Researcher: The target is a cupin type-2 domain-containing protein, with the sequence MAGYHGAIENLTLTNTNFRQVLFTGKHSQLVLMNLKPRQEIGMEVHDNVDQFFRFEKGTGKVVIDKTEYQVVDGDAVVVPAGSIHNIVNTSESEDLKLYTVYSPPNHPDRTVHKTKEEADKAEREEHRH

The starting design is a 79-residue minibinder: SIEEELERLRDMIYYILWMLLRMRNKAKRELKKAKEEGEDEEVIKMLQSMIDMLEEMIDYFKALLKEVKEAMAAEAAAQ

Co-folded model of the target and the binder:
């Protein structure tokens, strides 16, 4: 399996897709995300996945269990497996630029969702098939 | 106090959502396994219906949580 090398900061800052998988290893998955103003990733629990987040630009709120954290450029957050969580872009005008690492992989390799709506539709259709 | 009651309600809703999300995720895994194993179509439709019901309940409690958090913010501002 070949490794990955990329200009992660620039890739994150220029990404406009809601979700884009960059690399899927055996034990980790690197994913770009972009949240439009007031957009959320969505409340979720991953029973067996730790999730690292790095915020490159913008302002946001991260919910882990009952605790809320304000996040800004350069902040990192780790969500442990089993914790209810959400990430919210709290700006009314600016995108929230971030990347995340799932440990282990969580999405199909090469997944691209241009919008949150595409991501939500993909999840609904997954269980209907 | 009103603030304490709202905080308890918020905490309860978070716990309910935590349970519902885990149940929905488990049902999705069971559905995927059932499709891969070629289970009867009635079993697959029953699992799909359960997932749909759980999604509706999750949406209901997410909306309730939003209202509770708004009420908490309004109560704090009135102080």
């Amino acid at each position: 399996m070949a490794g990955y090398h990329g200009a992660i900061e620039n890739l994150t800052l220029t990404n406009t897709n809601f979700r884009q998988v960059l690399f899927t290893g055996k034990h980790s998955q690197l994913v770009l995300m972009n949240l439009k103003p007031r957009q959320e990733i969505g409340m979720e629990v991953h029973d067996n996945v730790d999730q690292f987040f790095r915020f490159e630009k913008g302002t946001g709120k991260v919910v882990i269990d009952k605790t809320e954290y304000q996040v800004v450029d350069g902040d990192a957050v780790v969500v442990p497996a089993g914790s209810i969580h959400n990430i919210v872009n709290t700006s009314e005008s600016e995108d929230l630029k971030l990347y995340t690492v799932y440990s282990p992989p969580n999405h199909p390799d090469r997944t691209v969702h241009k919008t949150k709506e595409e991501a939500d539709k993909a999840e609904r259709e997954e269980h209907r098939h | 106090s009103i603030e304490e009651e709202l905080e308890r309600l918020r905490d309860m809703i978070y716990y309910i959502l935590w349970m519902l999300l885990r149940m929905r995720n488990k049902a999705k895994r069971e559905l995927k396994k059932a499709k891969e194993e070629g289970e009867d179509e009635e079993v697959i439709k029953m699992l799909q219906s359960m997932i749909d019901m759980l999604e509706e309940m999750i949406d209901y409690f997410k909306a309730l949580l939003k209202e509770v958090k708004e009420a908490m913010a309004a109560e704090a501002a009135a102080q």

Where does it sit?

Modeller: Its first helix lies across the target's loops at M43, E44, V45, D47, K66 and I84. Both binder helices also reach the target's C-terminal end, around H127 to H129. Every structure and outcome here comes from computational prediction, and none is measured. Each candidate is built on and compared with the reference, the best design so far.

Researcher: Take K to L at position 28, in the first helix, where the lysine rests against target H127. Where does this candidate land relative to the reference?

Modeller: On par, by prediction, so it is not kept. Leucine also rests against H127, which suggests that a hydrocarbon chain suffices for this contact.

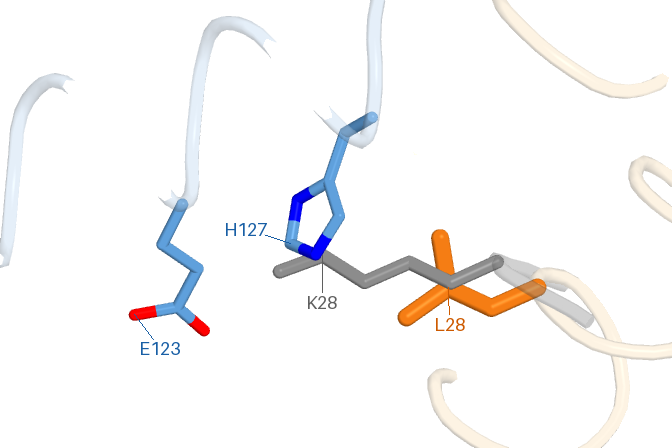
K to L at binder position 28 near target E123 and H127, with the old side chain gray, the new one orange and target residues blue. The close-ups each come from a single predicted structure, whose polar contacts are dashed; the text counts only contacts that most of the models share.

Researcher: Now W to Y at position 18 with R to N at position 24. W18 lies on target V45 and hydrogen-bonds to the G82 backbone, while R24 forms a salt bridge with target E44. Harmful or helpful?

Modeller: Very harmful to predicted binding. Tyrosine only grazes target G82 and I84, and asparagine finds no lasting partner. Losing the broad indole or the long, positive side chain could each be responsible.

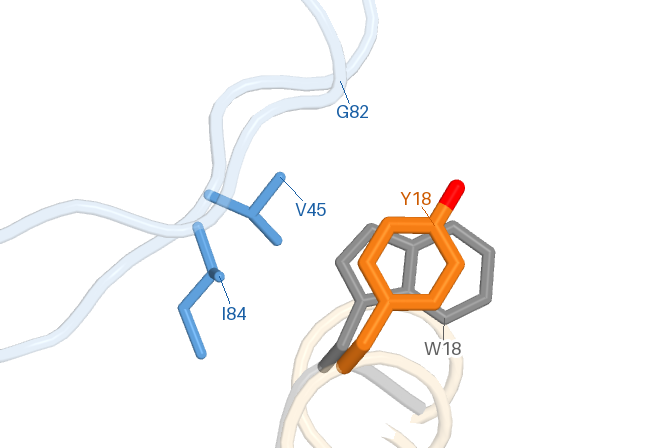
W to Y at position 18, with target V45, G82 and I84.

Researcher: What about R to W at position 22 with K to F at position 62? R22 touches target V45 and pairs with D47, and K62, in the second helix, brushes target M43. How does binding compare?

Modeller: It is predicted to be far worse. The binder has no reliable placement, so there are no new contacts to interpret. Tryptophan cannot replace a salt bridge, but phenylalanine may share the blame.

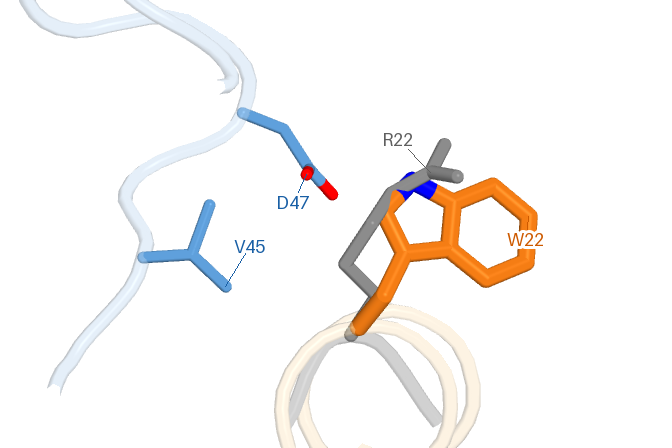
R to W at position 22, with target V45 and D47.

Researcher: Consider Q to D at position 48 with K to E at position 69, both in the second helix. Q48 hydrogen-bonds to the backbone of target H127 and R128. K69 pairs with target E68 but sits near the like-charged K61. Improvement or regression?

Modeller: A predicted improvement, and both substitutions enter the reference. D48 hardly reaches H127, and E69 sits near the like-charged E68, so their own contacts don't explain it. Elsewhere, binder R10 and R29 gain salt bridges with target E68 and D47, which may contribute.

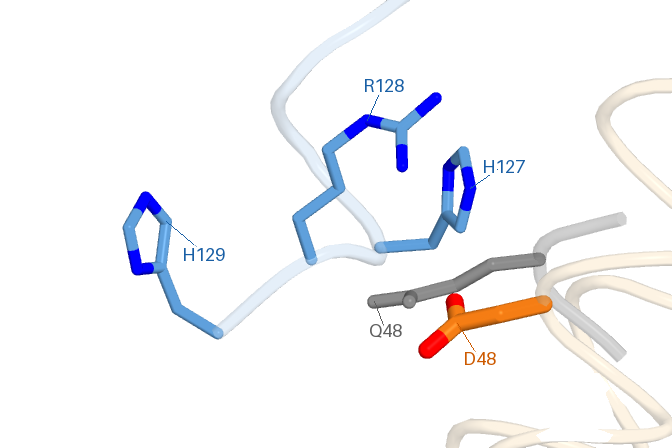
Q to D at position 48, with target H127, R128 and H129.

Researcher: What is your verdict on N to V at position 25 with K to N at position 35? N25 hydrogen-bonds to the backbone of target V45, and K35 to that of H127, while also leaning on H129.

Modeller: Strongly unfavourable; predicted binding drops sharply. Valine touches target D47 but has no side-chain hydrogen bond to offer, and the shorter asparagine scarcely reaches H129. Two backbone anchors go at once, and either might matter.

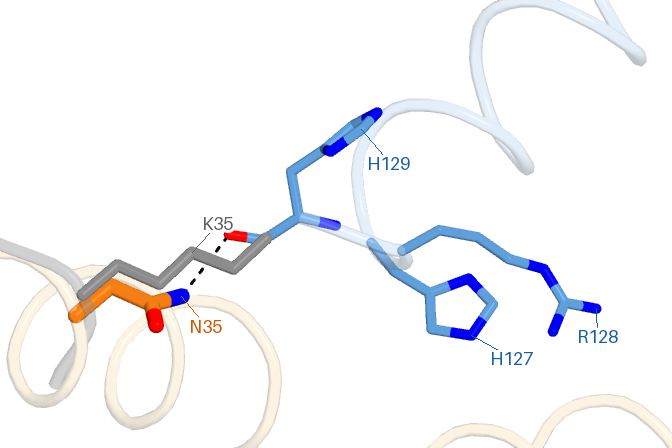
K to N at position 35, with target H127, R128 and H129.

Researcher: Evaluate L to Y at position 65, where the leucine sits against target M43. Better, worse or equivalent?

Modeller: A worse binder, as modelled. Tyrosine still meets M43, but binder Y14 changes partners and R10 loses its salt bridge with target E68. The larger ring may disturb the neighbouring packing.

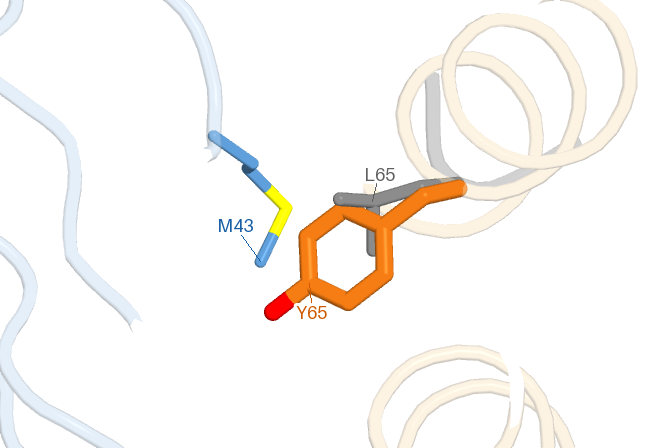
L to Y at position 65, with target M43.

Researcher: Where does D to N at position 52 land? The aspartate has a salt bridge with target R128.

Modeller: Level with the reference in the predictions, so aspartate stays. Asparagine hydrogen-bonds to R128, and binder E55 loses contact with target R124. A neutral polar partner appears adequate for R128.

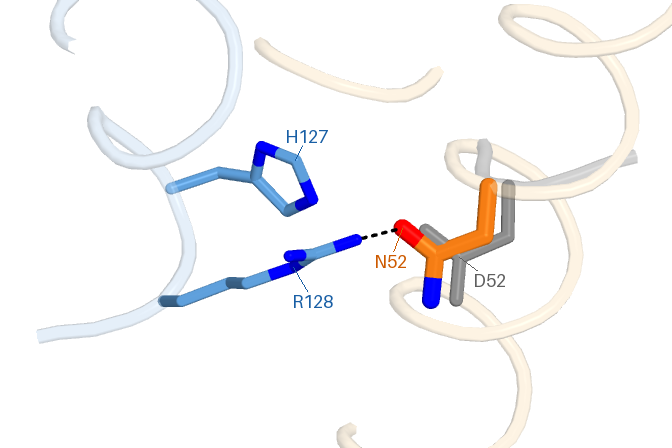
D to N at position 52, with target H127 and R128.

Researcher: Is L to V at position 21 with R to K at position 29 harmful or helpful? L21 nestles against target E44, V45 and I84, and R29 pairs with target D47.

Modeller: Neither; the computed effect is roughly neutral, and neither is kept. Valine meets target M43, E44 and V45, while lysine has no stable contact. The whole binder shifts, so this says little about either substitution alone.

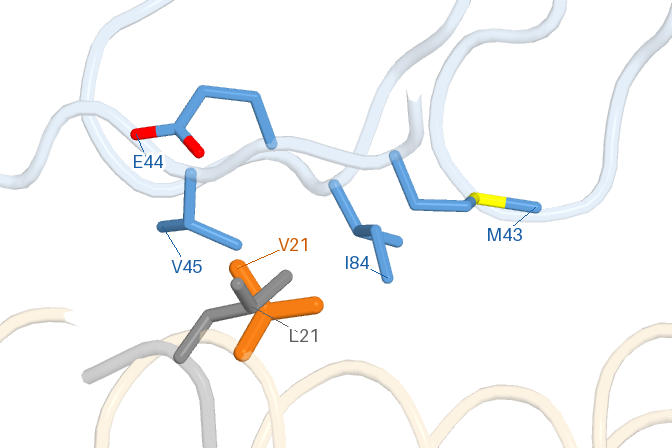
L to V at position 21, with target M43, E44, V45 and I84.

Researcher: Suppose L to V at position 21 comes with D to W at position 48 instead. L21 has those same partners, and D48 just skims target H127. How does that compare?

Modeller: It is expected to bind worse. Tryptophan spreads over target R124, H127 and R128, but valine misses I84, and binder R29 and D52 lose their salt bridges. The added bulk may displace other contacts, though the two effects can't be separated.

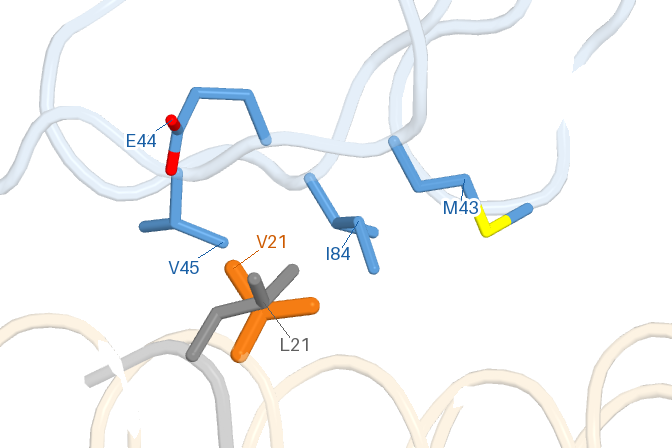
L to V at position 21, shown beside target M43, E44, V45 and I84.

Researcher: In the second helix, E55 lies against target R124 and forms a salt bridge with it. Is E to Y at position 55 an improvement or a regression?

Modeller: An improvement in predicted binding, so Y55 joins the reference. Tyrosine packs against target E123 and R124 and hydrogen-bonds to E123, while binder K28 gains a salt bridge with target E126. Charged side chains have hydrocarbon stems, and covering them with a ring probably outweighs the lost charge pair.

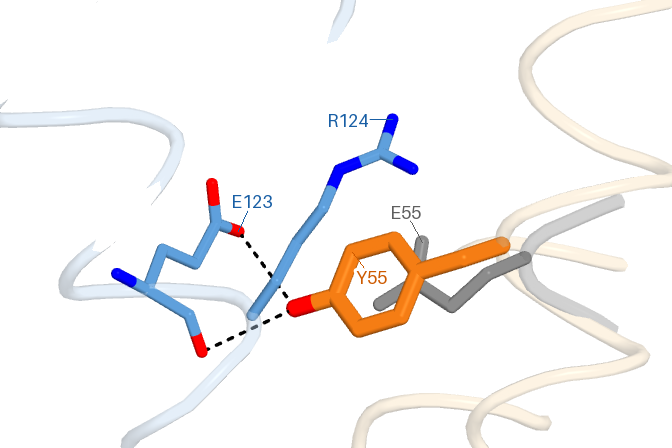
E to Y at position 55, with target E123 and R124.

Researcher: And your verdict on K to E at position 45? That binder lysine has no lasting contact with the target.

Modeller: Neutral; predicted binding is flat, and lysine stays. Glutamate makes no lasting contact either, which probably explains why reversing the charge is tolerated.

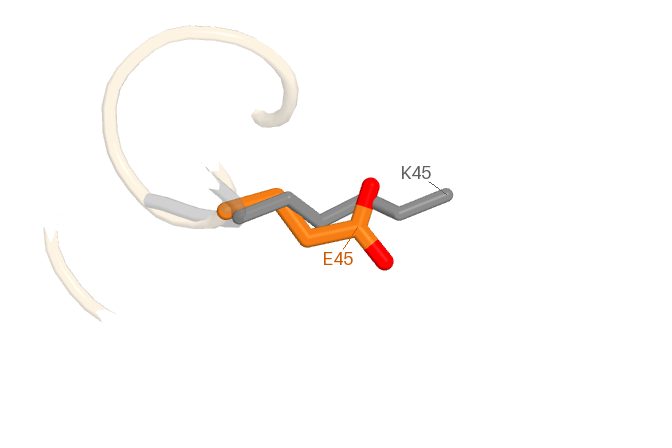
K to E at position 45, with no target residue close enough to draw.

Researcher: Evaluate D to S at position 11 with K to R at position 62. D11 touches target K66, and K62 rests on target M43.

Modeller: Equivalent, by prediction, so the reference stands. Serine all but loses K66, while arginine stays on M43 and hydrogen-bonds to its backbone. Both changes may be minor, or they may cancel.

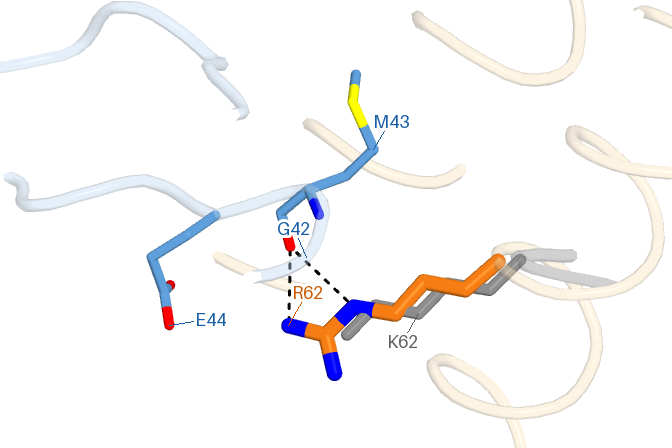
K to R at position 62, with target G42, M43 and E44.

Researcher: Where does L to A at position 21 with K to R at position 28 land? L21 contacts target E44, V45 and I84. K28 pairs with target E126 and hydrogen-bonds to the E123 backbone.

Modeller: Below the reference in predicted binding. Arginine forms salt bridges with both E123 and E126, but alanine keeps only V45. Lost packing at position 21 is a plausible cause, though it isn't isolated.

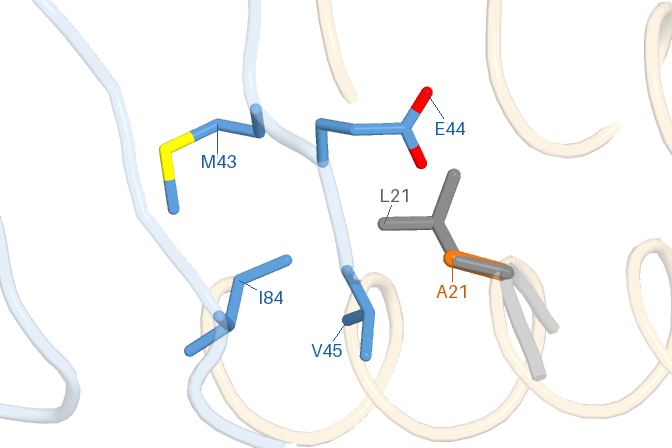
L to A at position 21, with target M43, E44, V45 and I84.

Researcher: Take K to R at position 35 with L to V at position 65. K35 hydrogen-bonds to the target's H127 backbone and touches H129, and L65 meets target M43. Harmful or helpful?

Modeller: Roughly neutral as modelled, and not carried forward. Arginine preserves both of lysine's contacts, while valine falls short of M43. Position 35 seems to accept either long, basic residue, and the contact from position 65 looks dispensable.

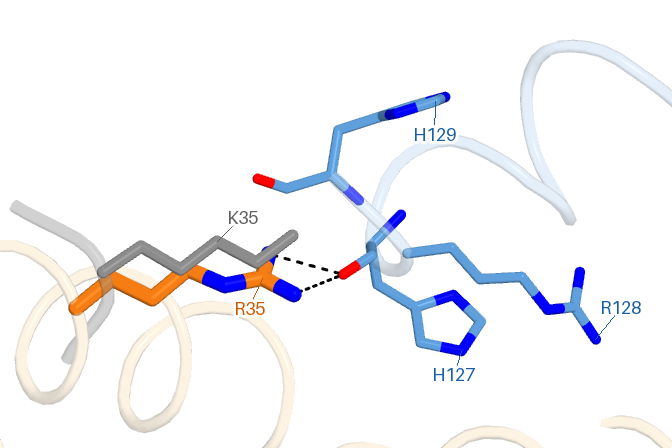
K to R at position 35, with target H127, R128 and H129.

Researcher: Y55 covers target E123 and R124 and hydrogen-bonds to E123. How does the binder compare after Y to F at position 55?

Modeller: It is predicted to bind comparably, so tyrosine stays. Phenylalanine keeps the packing without the hydrogen bond, pointing to the ring as the useful part.

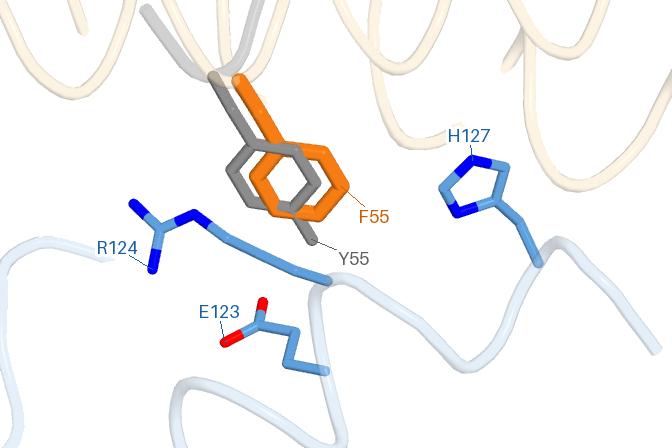
Y to F at position 55, with target E123, R124 and H127.

Researcher: Is L to V at position 21 on its own an improvement or a regression? The leucine still sits against target E44, V45 and I84.

Modeller: A large predicted regression. Valine loses I84, and salt bridges from binder R29 to target D47 and binder K66 to target E40 disappear. Leucine's reach probably helps seat this reference. Valine was tolerated earlier, alongside another substitution and a shifted pose, so its cost seems to depend on context.

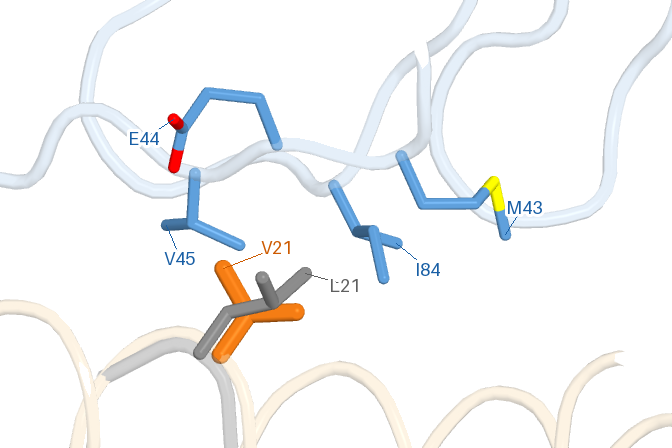
L to V at position 21, among target M43, E44, V45 and I84.

Researcher: What verdict would you give Y to K at position 14 with R to H at position 22? Y14 lies across target M43, V63 and K66, and R22 pairs with target D47.

Modeller: Very unfavourable; computed binding falls a long way. Lysine retains only M43, and histidine touches V45 and hydrogen-bonds to D47 without a salt bridge. Weaker attraction to D47, or a positive charge near target K66, could account for it.

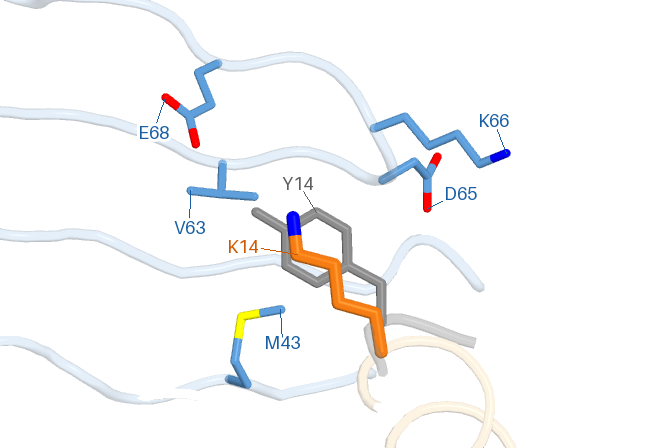
Y to K at position 14, with target M43, V63, D65, K66 and E68.

Researcher: Evaluate Y to L at position 14 with D to A at position 48. Y14 has the same three partners, and D48 rests against target H127.

Modeller: A better binder in the predictions, and both substitutions enter the reference. Leucine touches only target M43, alanine's backbone hydrogen-bonds to H127, and binder K62 gains a hydrogen bond to the M43 backbone. Compact nonpolar residues may fit more easily, but neither earns the credit alone. Since lysine at position 14 also kept only M43, losing tyrosine's other contacts is unlikely to explain that earlier drop by itself.

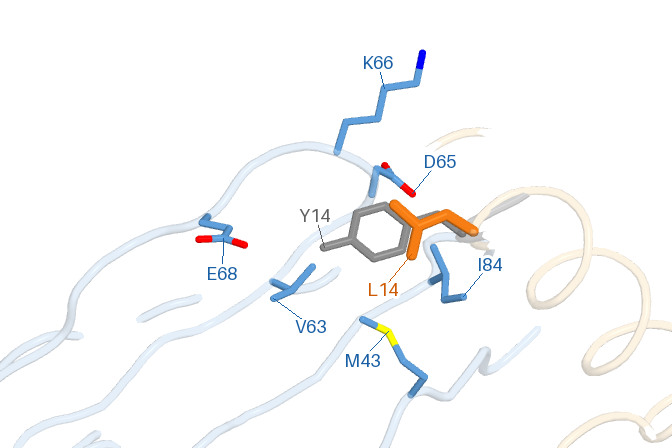
Y to L at position 14, with target M43, V63, D65, K66, E68 and I84.

Researcher: On this reference, Y55 packs against target E123 and R124 and hydrogen-bonds to both the side chain and backbone of E123. Where does Y to F at position 55 land?

Modeller: On par in predicted binding, so tyrosine remains. Phenylalanine loses those hydrogen bonds but keeps the packing, again suggesting that the ring matters more than the hydroxyl.

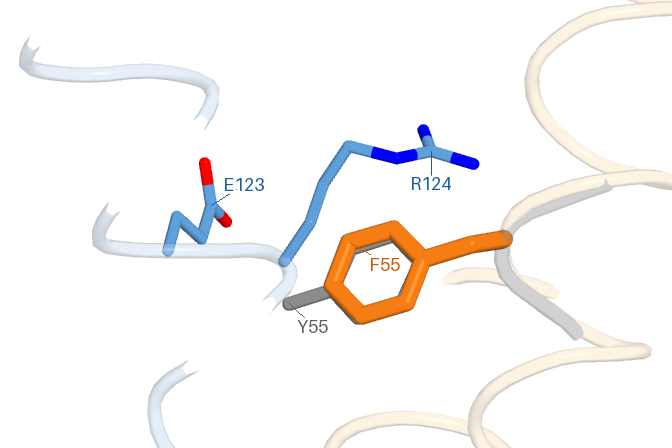
Y to F at position 55, with target E123 and R124.

Researcher: Which design is best overall?

Modeller: The one carrying L14, A48, Y55 and E69. It is predicted to bind far better than the start, with a confidently modelled interface. Its sequence is SIEEELERLRDMILYILWMLLRMRNKAKRELKKAKEEGEDEEVIKMLASMIDMLYEMIDYFKALLKEVEEAMAAEAAAQ

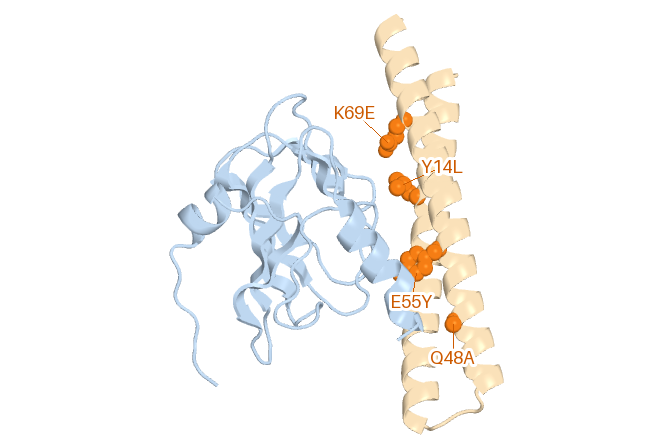
The final complex, with the target pale blue, the binder pale orange and side chains that differ from the start as orange spheres.

Researcher: What does this target want from a binder?

Modeller: The predictions favor leucine at position 21, reaching target V45 and I84, and an aromatic ring at position 55, covering target E123 and R124. Single substitutions support both.

Paired substitutions give less direct evidence for the rest. They favor keeping W18 by target G82 and I84, and arginines at positions 22 and 24 facing the acidic D47 and E44. They also favor N25 and a long, basic residue at position 35 for hydrogen bonds to the target's backbone. Leucine at position 14 and alanine at position 48 do well together, while position 52 accepts a charged or neutral polar partner for target R128.

The predictions argue against shortening position 21, putting tyrosine at position 65, or giving up several of the first helix's anchors at once. Extra bulk and extra contacts do not by themselves raise predicted binding.